The target was the UPF0235 protein HXX25_12415 from Alphaproteobacteria, or possibly one domain of it.

Target sequence: MPALKPAGFSISVRLTPNARRDSLDGWETDADGQDVLRAHVRAVPEKGKANAALVKLLAKRMGIGKTRLTLTRGQTSRIKTIAIACEAGEAGALAAKLTEADT

Starting nanobody, numbered sequentially along the chain: QVQLQESGGGLVQAGGSLRLSCAASERTFSILFMGWFRQGPGKEREFAAAISTRDGSTYYADSVKGRFTISRDNDKNTVYLQMNSLKPDDTAVYYCAALPVFEGPDPSDENYYGYWGQGTQVTVSS

Computed backbone of the complex, before any changes:
């Protein structure tokens, strides 16, 4: 039998490059009502380095391989959309790992 | 980490009412929906009701529509399930659940819920 494609989910992230540390800093709701996860990375914004650091940071936080994460929107914007590949039963548990801010 | 505590379960005669409560341990800034699921004897767990933390929109399974009302007290991080006109078929363990922030979730799909309470028993006698 062919393998079923895993279900996935997407999040929006506000990425700040050139930061003092890599961190996920909690969710905020913007003026348009969009929920956005705040993230900081030490990496510079050039040549996709900050985007790659963001993917590594999210993957580490969720405990999954970075190949399961895809930047689908916002390559050159501070607001990114990240798609996370997962099986249907994983989505809630993985998303829950993103609810608490780093201290 | 969000932790959920249900209360209000018990034994009630058919036609009666109960009000379930679910207290969340923290503010729900990173939670999109609070919901109730139930699992009757020998049955799969099923969706009962959900409420949006953003605009208060409510969602109900067809089997409870018109009899159950979900509501929320923002000041106390508490959701309620008012259950009226109870039937023996409503006998189940009722679970409170929370659905974390992400894009496009289906509030009736348990797979999207990342936090679960321990459950409270509701028994409706004939």
């Amino acid at each position: 039998m062919p393998a079923l494609k895993p279900a996935g989910f997407s999040i929006s992230v506000r990425l700040t490059p050139n930061a003092r540390r890599d961190s996920l800093d909690g969710w905020e709701t913007d003026a348009d009502g969009q929920d956005v996860l705040r993230a900081h990375v030490r990496a510079v914004p050039e040549k996709g380095k900050a985007n790659a650091a963001l993917v590594k940071l999210l993957a580490k936080r969720m405990g999954i391989g970075k190949t399961r994460l895809t930047l689908t929107r916002g390559q050159t914007s501070r607001i990114k959309t990240i798609a996370i590949a997962c099986e249907a039963g994983e989505a809630g548990a993985l998303a829950a790992k993103l609810t608490e801010a780093d201290t | 980490q969000v932790q959920l505590q249900e209360s209000g379960g018990g034994l009630v005669q058919a036609g009666g009412s109960l009000r379930l409560s679910c207290a969340a341990s923290e503010r729900t800034f990173s939670i999109l929906f609070m919901g109730w699921f139930r699992q009757g004897p020998g049955k799969e767990r099923e969706f009962a009701a959900a409420i949006s933390t953003r605009d208060g929109s409510t969602y109900y399974a067809d089997s409870v529509k018109g009899r159950f009302t979900i509501s929320r007290d923002n000041d106390k991080n508490t959701v309620y399930l008012q259950m009226n006109s109870l039937k023996p078929d409503d006998t189940a363990v009722y679970y409170c659940a929370a659905l974390p922030v992400f894009e496009g979730p289906d509030p009736s799909d348990e797979n999207y819920y990342g936090y679960w309470g321990q459950g409270t028993q509701v028994t409706v006698s004939s």

All structures, and all gains, losses and neutral effects, were computed rather than measured.

## Design 1

There was reason to expect that R54P and F102S together would make binding much weaker. The binder's Arg54, in CDR2, had formed a salt bridge with target Asp35, while its Phe102, in CDR3, lay against target Phe9 and Ala95. The changes removed both a charge and a hydrophobic ring, and no reliable complex was predicted.

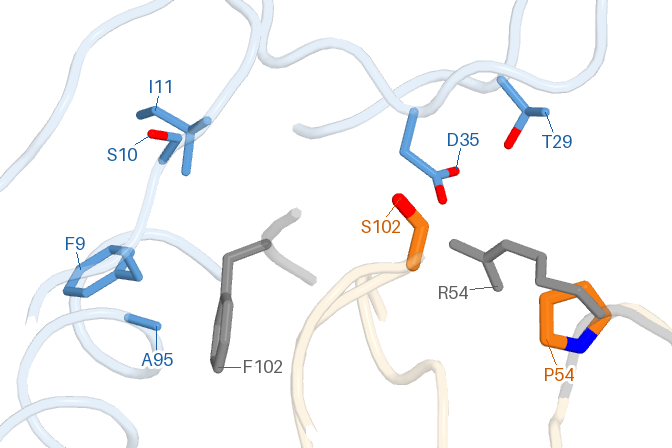
R54P and F102S overlaid on the earlier pose near target Phe9, Asp35 and Ala95, with old side chains gray, new ones orange and target residues blue. Throughout, dashed lines are the polar contacts of just the one model drawn; the text goes by what most predictions agree on, which may be fewer bonds.

## Design 2

With E103F, P107G, S108R and Y112D in CDR3, the complex was predicted to weaken sharply. Binder Glu103 had hydrogen-bonded to target Ser10 and Ser12, and binder Tyr112 had rested on target Ala91. Positions 107 and 108 had made no lasting contact. The variant's placement was uncertain, and no single change could be blamed.

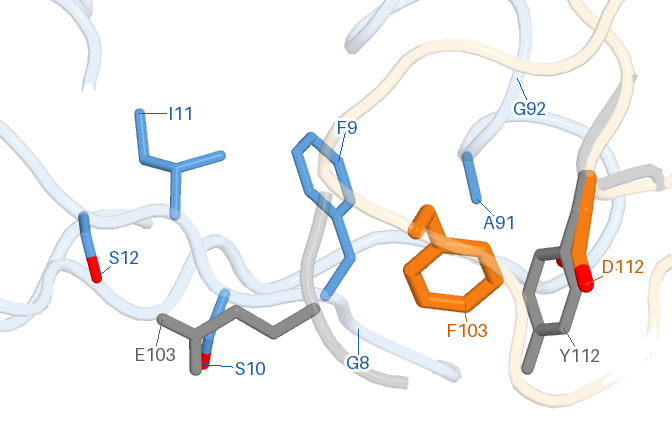
E103F and Y112D overlaid on the earlier pose near target Ser10, Ser12 and Ala91.

## Design 3

Adding N111S, Y112L, Y113E and Y115F was expected to make binding far weaker. This stretch of CDR3 had run along the target's helical surface from Ala88 to Thr99. Reshaping so much of it at once may have spoiled the fit, though the model gave no dependable arrangement to inspect.

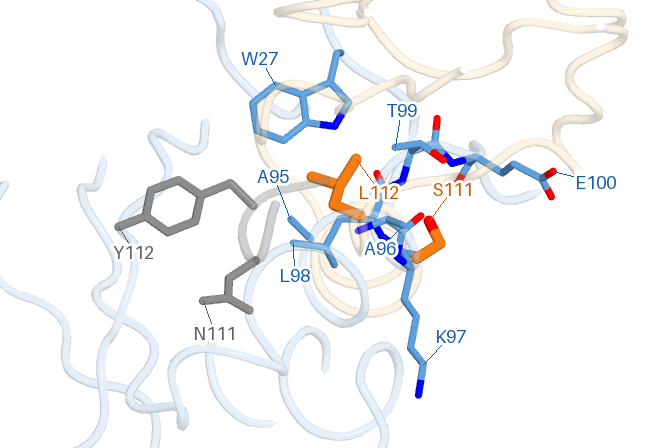
N111S and Y112L overlaid on the earlier pose, with target Trp27 and Ala95 through Glu100.

## Design 4

L32N, in CDR1, was expected to weaken binding greatly. Binder Leu32 had only grazed target Asp35, yet with asparagine the nanobody could not be placed reliably. The contacts did not explain this; leucine may have supported the binder's own loops.

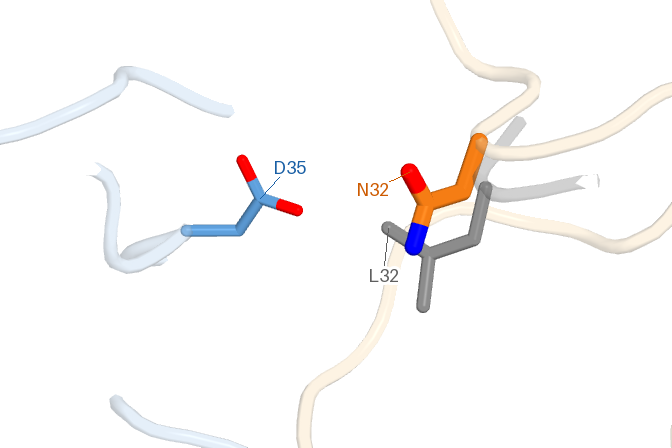
L32N near target Asp35.

## Design 5

Owing to Y115T, the modelled complex weakened severely and its geometry became uncertain. Binder Tyr115 had lain against target Ala96 and hydrogen-bonded to that residue's backbone and to Thr99. Threonine also has a hydroxyl, but probably lacked the reach and surface to replace the ring.

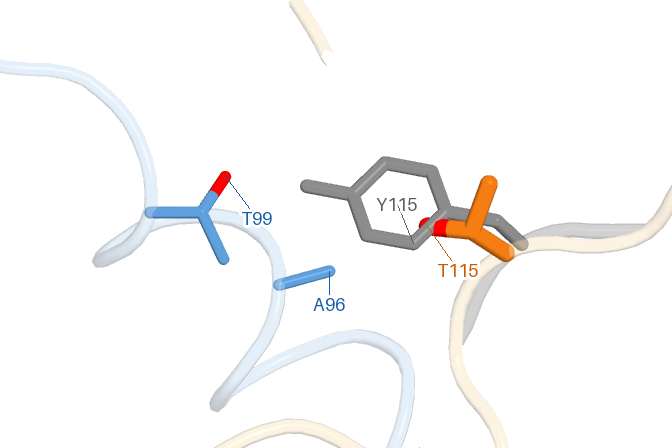
Y115T near target Ala96 and Thr99.

## Design 6

Introducing R54S was predicted to make binding much looser, and no trustworthy complex emerged. Short, neutral serine could not reproduce the salt bridge from binder Arg54 to target Asp35. Since this change came alone, it suggested that the charge pair was an anchor.

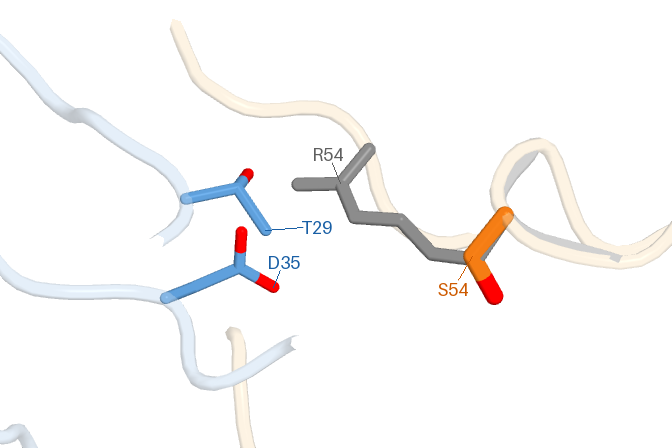
R54S overlaid on the earlier pose near target Thr29 and Asp35.

## Design 7

V101A, Y113R, G114A and Y115F were together expected to reduce affinity steeply. Binder Val101 had sat against target Trp27 and Asp35, and alanine offered less surface. Binder Tyr113 and Gly114 had skimmed the helix around target Gly92, and position 115 lost its hydroxyl. Without a settled model, the effects could not be separated.

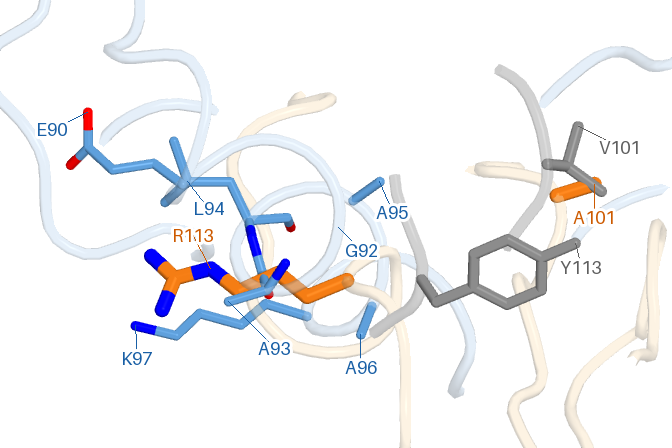
V101A and Y113R overlaid on the earlier pose, with target Glu90 and Gly92 through Lys97.

## Design 8

Owing to F102L, the predicted complex strengthened greatly, and this became the best design so far. Binder Leu102 kept the contact with target Phe9 but gave up the one with Ala95. Binder Asn111 also left target Ala88 and gained a hydrogen bond to the Gly89 backbone. A smaller, nonaromatic side chain may have let CDR3 settle more comfortably between strand and helix.

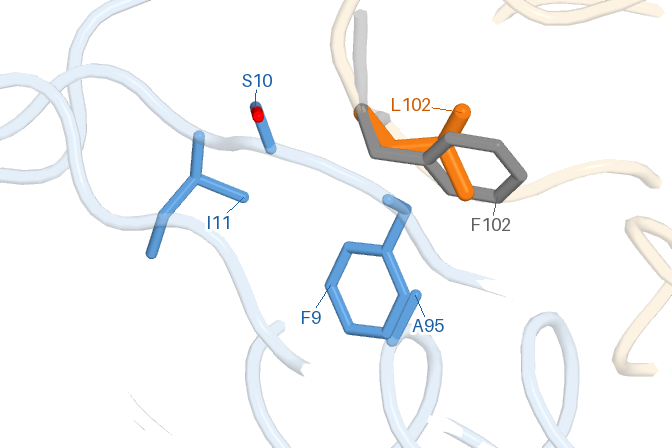
F102L near target Phe9, Ser10, Ile11 and Ala95.

## Design 9

Adding F29S and E103F was expected to leave binding far weaker than in Design 8. Binder Phe29, in CDR1, had rested on target Trp27 and Glu28, while binder Glu103 had bonded to both the side chain and backbone of target Ser12. The changes removed a ring at one site and polar atoms at the other, and the binding mode became unclear.

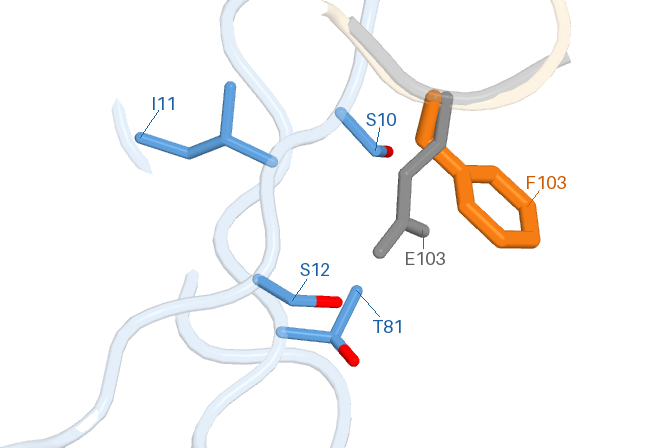
E103F near target Ser10, Ile11, Ser12 and Thr81.

## Design 10

There was reason to expect that N111L would weaken binding. Binder Leu111 touched target Ala88 and Gly89 and kept the main-chain bond with Gly92, but lost asparagine's hydrogen bond to the Gly89 backbone. A new salt bridge from binder Asp109 to target Lys5 did not compensate. The exposed backbone here seemed to suit a polar partner.

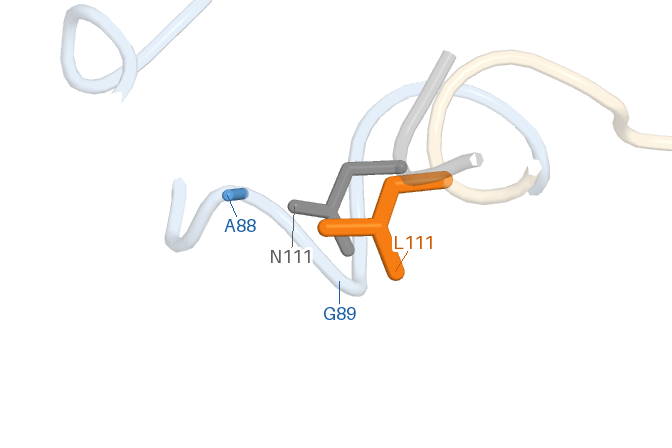
N111L near target Ala88 and Gly89.

## Design 11

With S30K and L102M, the modelled complex strengthened, making this the best design so far. Binder Ser30, in CDR1, had touched target Trp27 and Thr99. Lysine kept Trp27 and reached Thr29 with a hydrogen bond and Asp35 with a salt bridge. Binder Met102 lay against target Phe9 as leucine had, while binder Asn111 traded its Gly89 hydrogen bond for contact with Ala88. Either change could have supplied the gain.

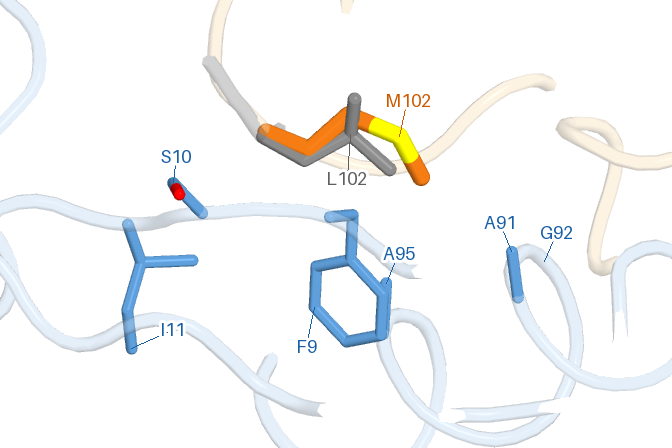
L102M near target Phe9, Ala91, Gly92 and Ala95.

## Design 12

Adding F29V, K30S, F33Y and E103H was predicted to tighten binding, and all were carried forward as the best design so far. Binder His103 kept glutamate's main-chain bond with target Ser10, its contact with Ile11 and a hydrogen bond to Ser12, though not the one to Ser12's backbone.

In CDR1, Val29 only brushed target Trp27, whereas phenylalanine had rested on Thr99. Ser30 returned to target Trp27 and Thr99, giving up lysine's polar links, and Tyr33 made no steady contact. Binder Pro100 also left target Gly92. These contacts did not account for the improvement.

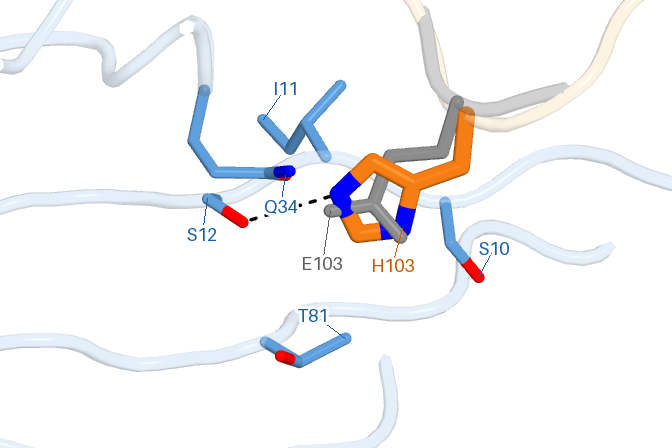
E103H near target Ser10, Ile11, Ser12 and Gln34.

## Design 13

M102I with Y115A was expected to make binding weaker than in Design 12. Binder Ile102 still met target Phe9, but Ala115 lost all of tyrosine's contacts with target Ala96 and Thr99, and binder Asn111 left Gly89. The missing ring was the likelier cause, although isoleucine's branching could have contributed.

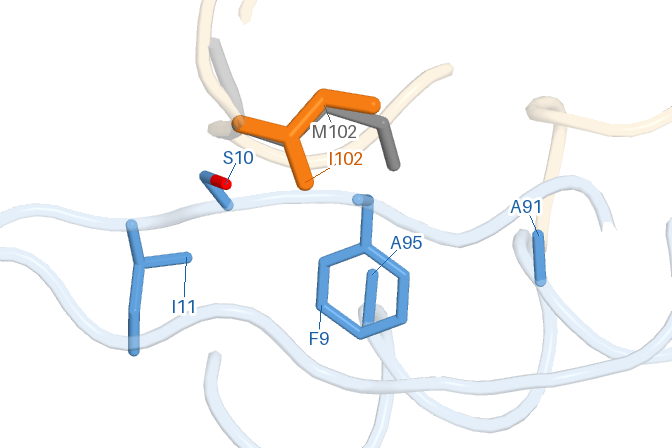
M102I near target Phe9, Ala91 and Ala95.

## Design 14

With L32K and H103F, the predicted complex weakened greatly. Binder Lys32 only grazed target Asp35, as leucine had, and formed no salt bridge. Binder Phe103 kept the main-chain bond to target Ser10 but lost Ile11 and the Ser12 hydrogen bond. That loss was a plausible cause, but so was replacing Leu32, which had been costly alone in Design 4.

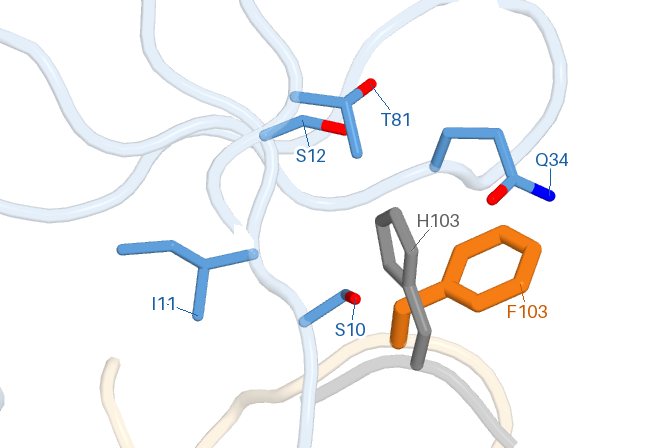
H103F near target Ser10, Ile11 and Ser12.

## Design 15

Introducing H103N was expected to make binding about the same, so Design 12 remained the best design so far. Binder Asn103 preserved histidine's contacts with target Ser10, Ile11 and Ser12 and added a hydrogen bond to Ser10. This strand appeared to accept different polar side chains, with no evident reward for the extra bond.

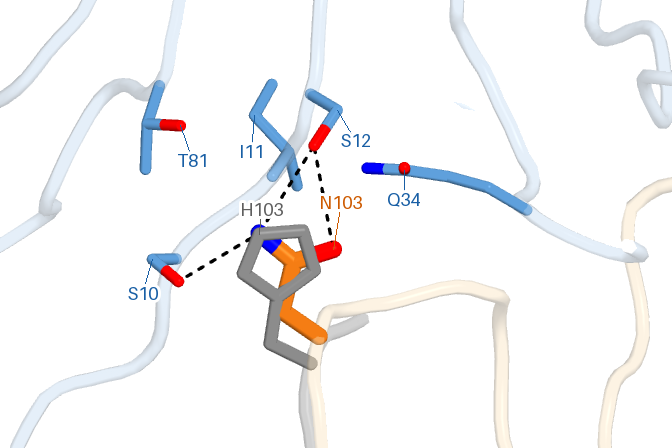
H103N near target Ser10, Ile11 and Ser12.

## Design 16

There was reason to expect that H103E and Y112D would weaken binding. Binder Glu103 kept the strand contacts and regained the bond to target Ser12's backbone. Binder Asp112, however, only skimmed target Ala91 and Gly92, where tyrosine had covered Ala91. A short, charged side chain probably suited this nonpolar spot poorly, though the reversal at 103 may also have mattered.

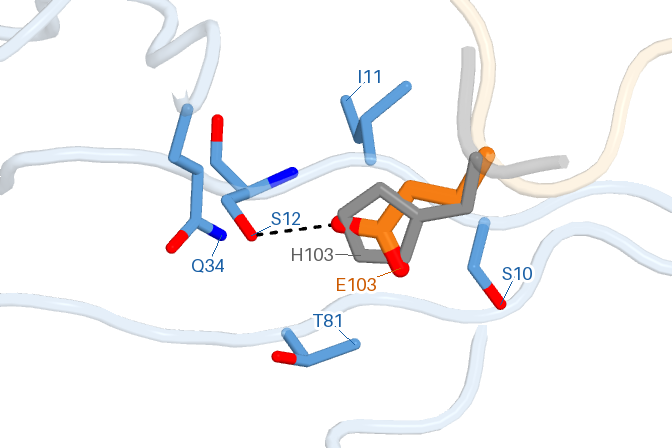
H103E near target Ser10, Ser12 and Gln34.

## Design 17

With V101L and Y115F, the modelled complex stayed about as strong as before, and neither change was kept. Binder Leu101 met target Trp27 and Asp35 just as valine had. Binder Phe115 lost tyrosine's hydrogen bonds but still lay against target Ala96 and Thr99. Unless the changes offset each other, the ring mattered more than the hydroxyl.

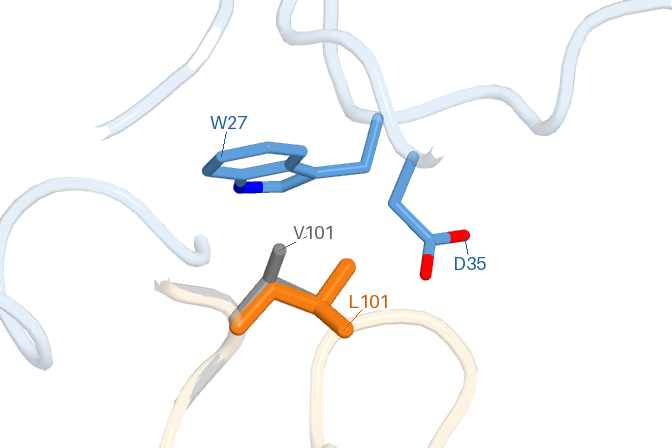
V101L near target Trp27 and Asp35.

## Design 18

Adding E26S, R54S, M102F and Y112H was predicted to make binding far weaker, leaving no credible arrangement. Binder Ser26 removed a negative charge near target Glu100, which might have helped. But the variant also lost the Arg54 salt bridge to target Asp35, restored the less favored phenylalanine beside Phe9 and replaced the tyrosine on Ala91. R54S alone had produced a large drop in Design 6.

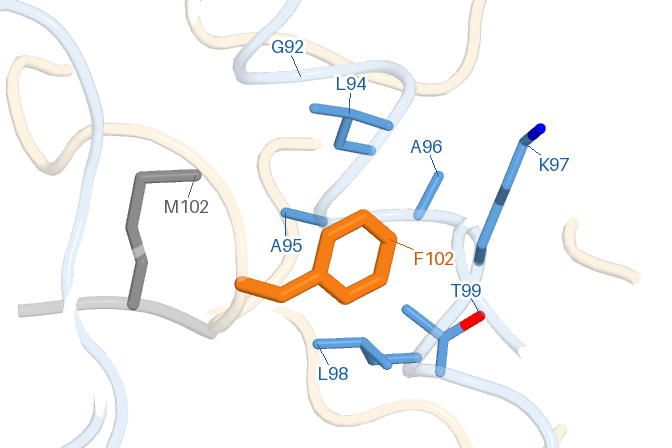
M102F overlaid on the earlier pose, with target Gly92 and Leu94 through Thr99.

## Design 19

V101T and Y113L were together expected to weaken binding greatly. Binder Thr101 still met target Trp27 and Asp35, and Leu113 brushed Gly92 as tyrosine had. Elsewhere, the binder's Asn111 and Tyr115 lost hydrogen bonds to the backbone of target Gly92 and Ala96, and its Ser30 left Trp27. New contacts from binder Val29, Pro100 and Met102 did not compensate. The loops apparently shifted, perhaps because of a polar group beside Trp27 or the loss of Tyr113's support.

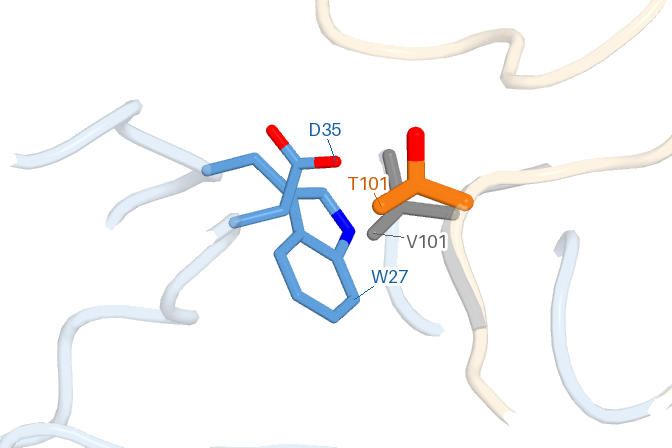
V101T near target Trp27 and Asp35.

## What the predictions favored

Design 12 was the best overall, with much stronger predicted binding than the start and a confidently modelled interface. It carried F29V, F33Y, F102M and E103H.

Final sequence: QVQLQESGGGLVQAGGSLRLSCAASERTVSILYMGWFRQGPGKEREFAAAISTRDGSTYYADSVKGRFTISRDNDKNTVYLQMNSLKPDDTAVYYCAALPVMHGPDPSDENYYGYWGQGTQVTVSS

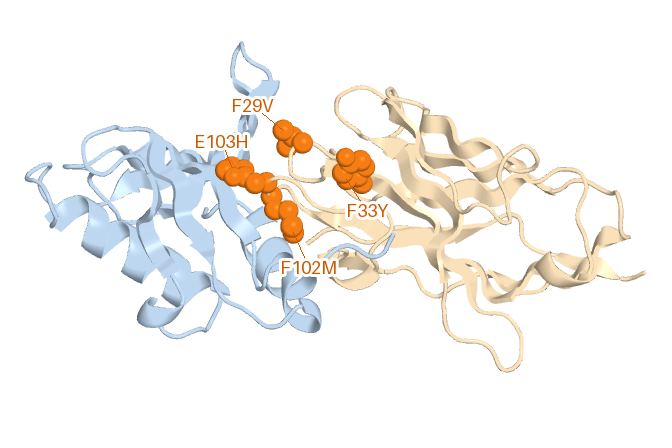
The final complex, with the target pale blue, the binder pale orange and side chains differing from the start as orange spheres.

The predictions favored a binder whose CDR3 bridged the target's Phe9 to Ser12 strand and its Ala88 to Thr99 helical surface, with Arg54 pairing with target Asp35. On the strand side, they favored a nonaromatic hydrophobic residue at binder position 102, leucine or methionine, against Phe9. At 103 they favored a polar residue, such as histidine or asparagine, that hydrogen-bonded to Ser12 while its main chain paired with Ser10. Valine or leucine at 101 suited target Trp27.

Along the helical surface, the models favored keeping the binder's Pro100 against Ala95 and Ala96, polar Asn111 beside Gly89, Tyr112 on Ala91 and an aromatic ring at 115 over Ala96 and Thr99.

They argued against losing Arg54, shrinking position 115 or replacing Leu32, despite its slight contact with the target. Phenylalanine at 103, aspartate at 112 and replacements of Tyr113 also appeared only in designs predicted to bind more weakly, though always alongside other changes.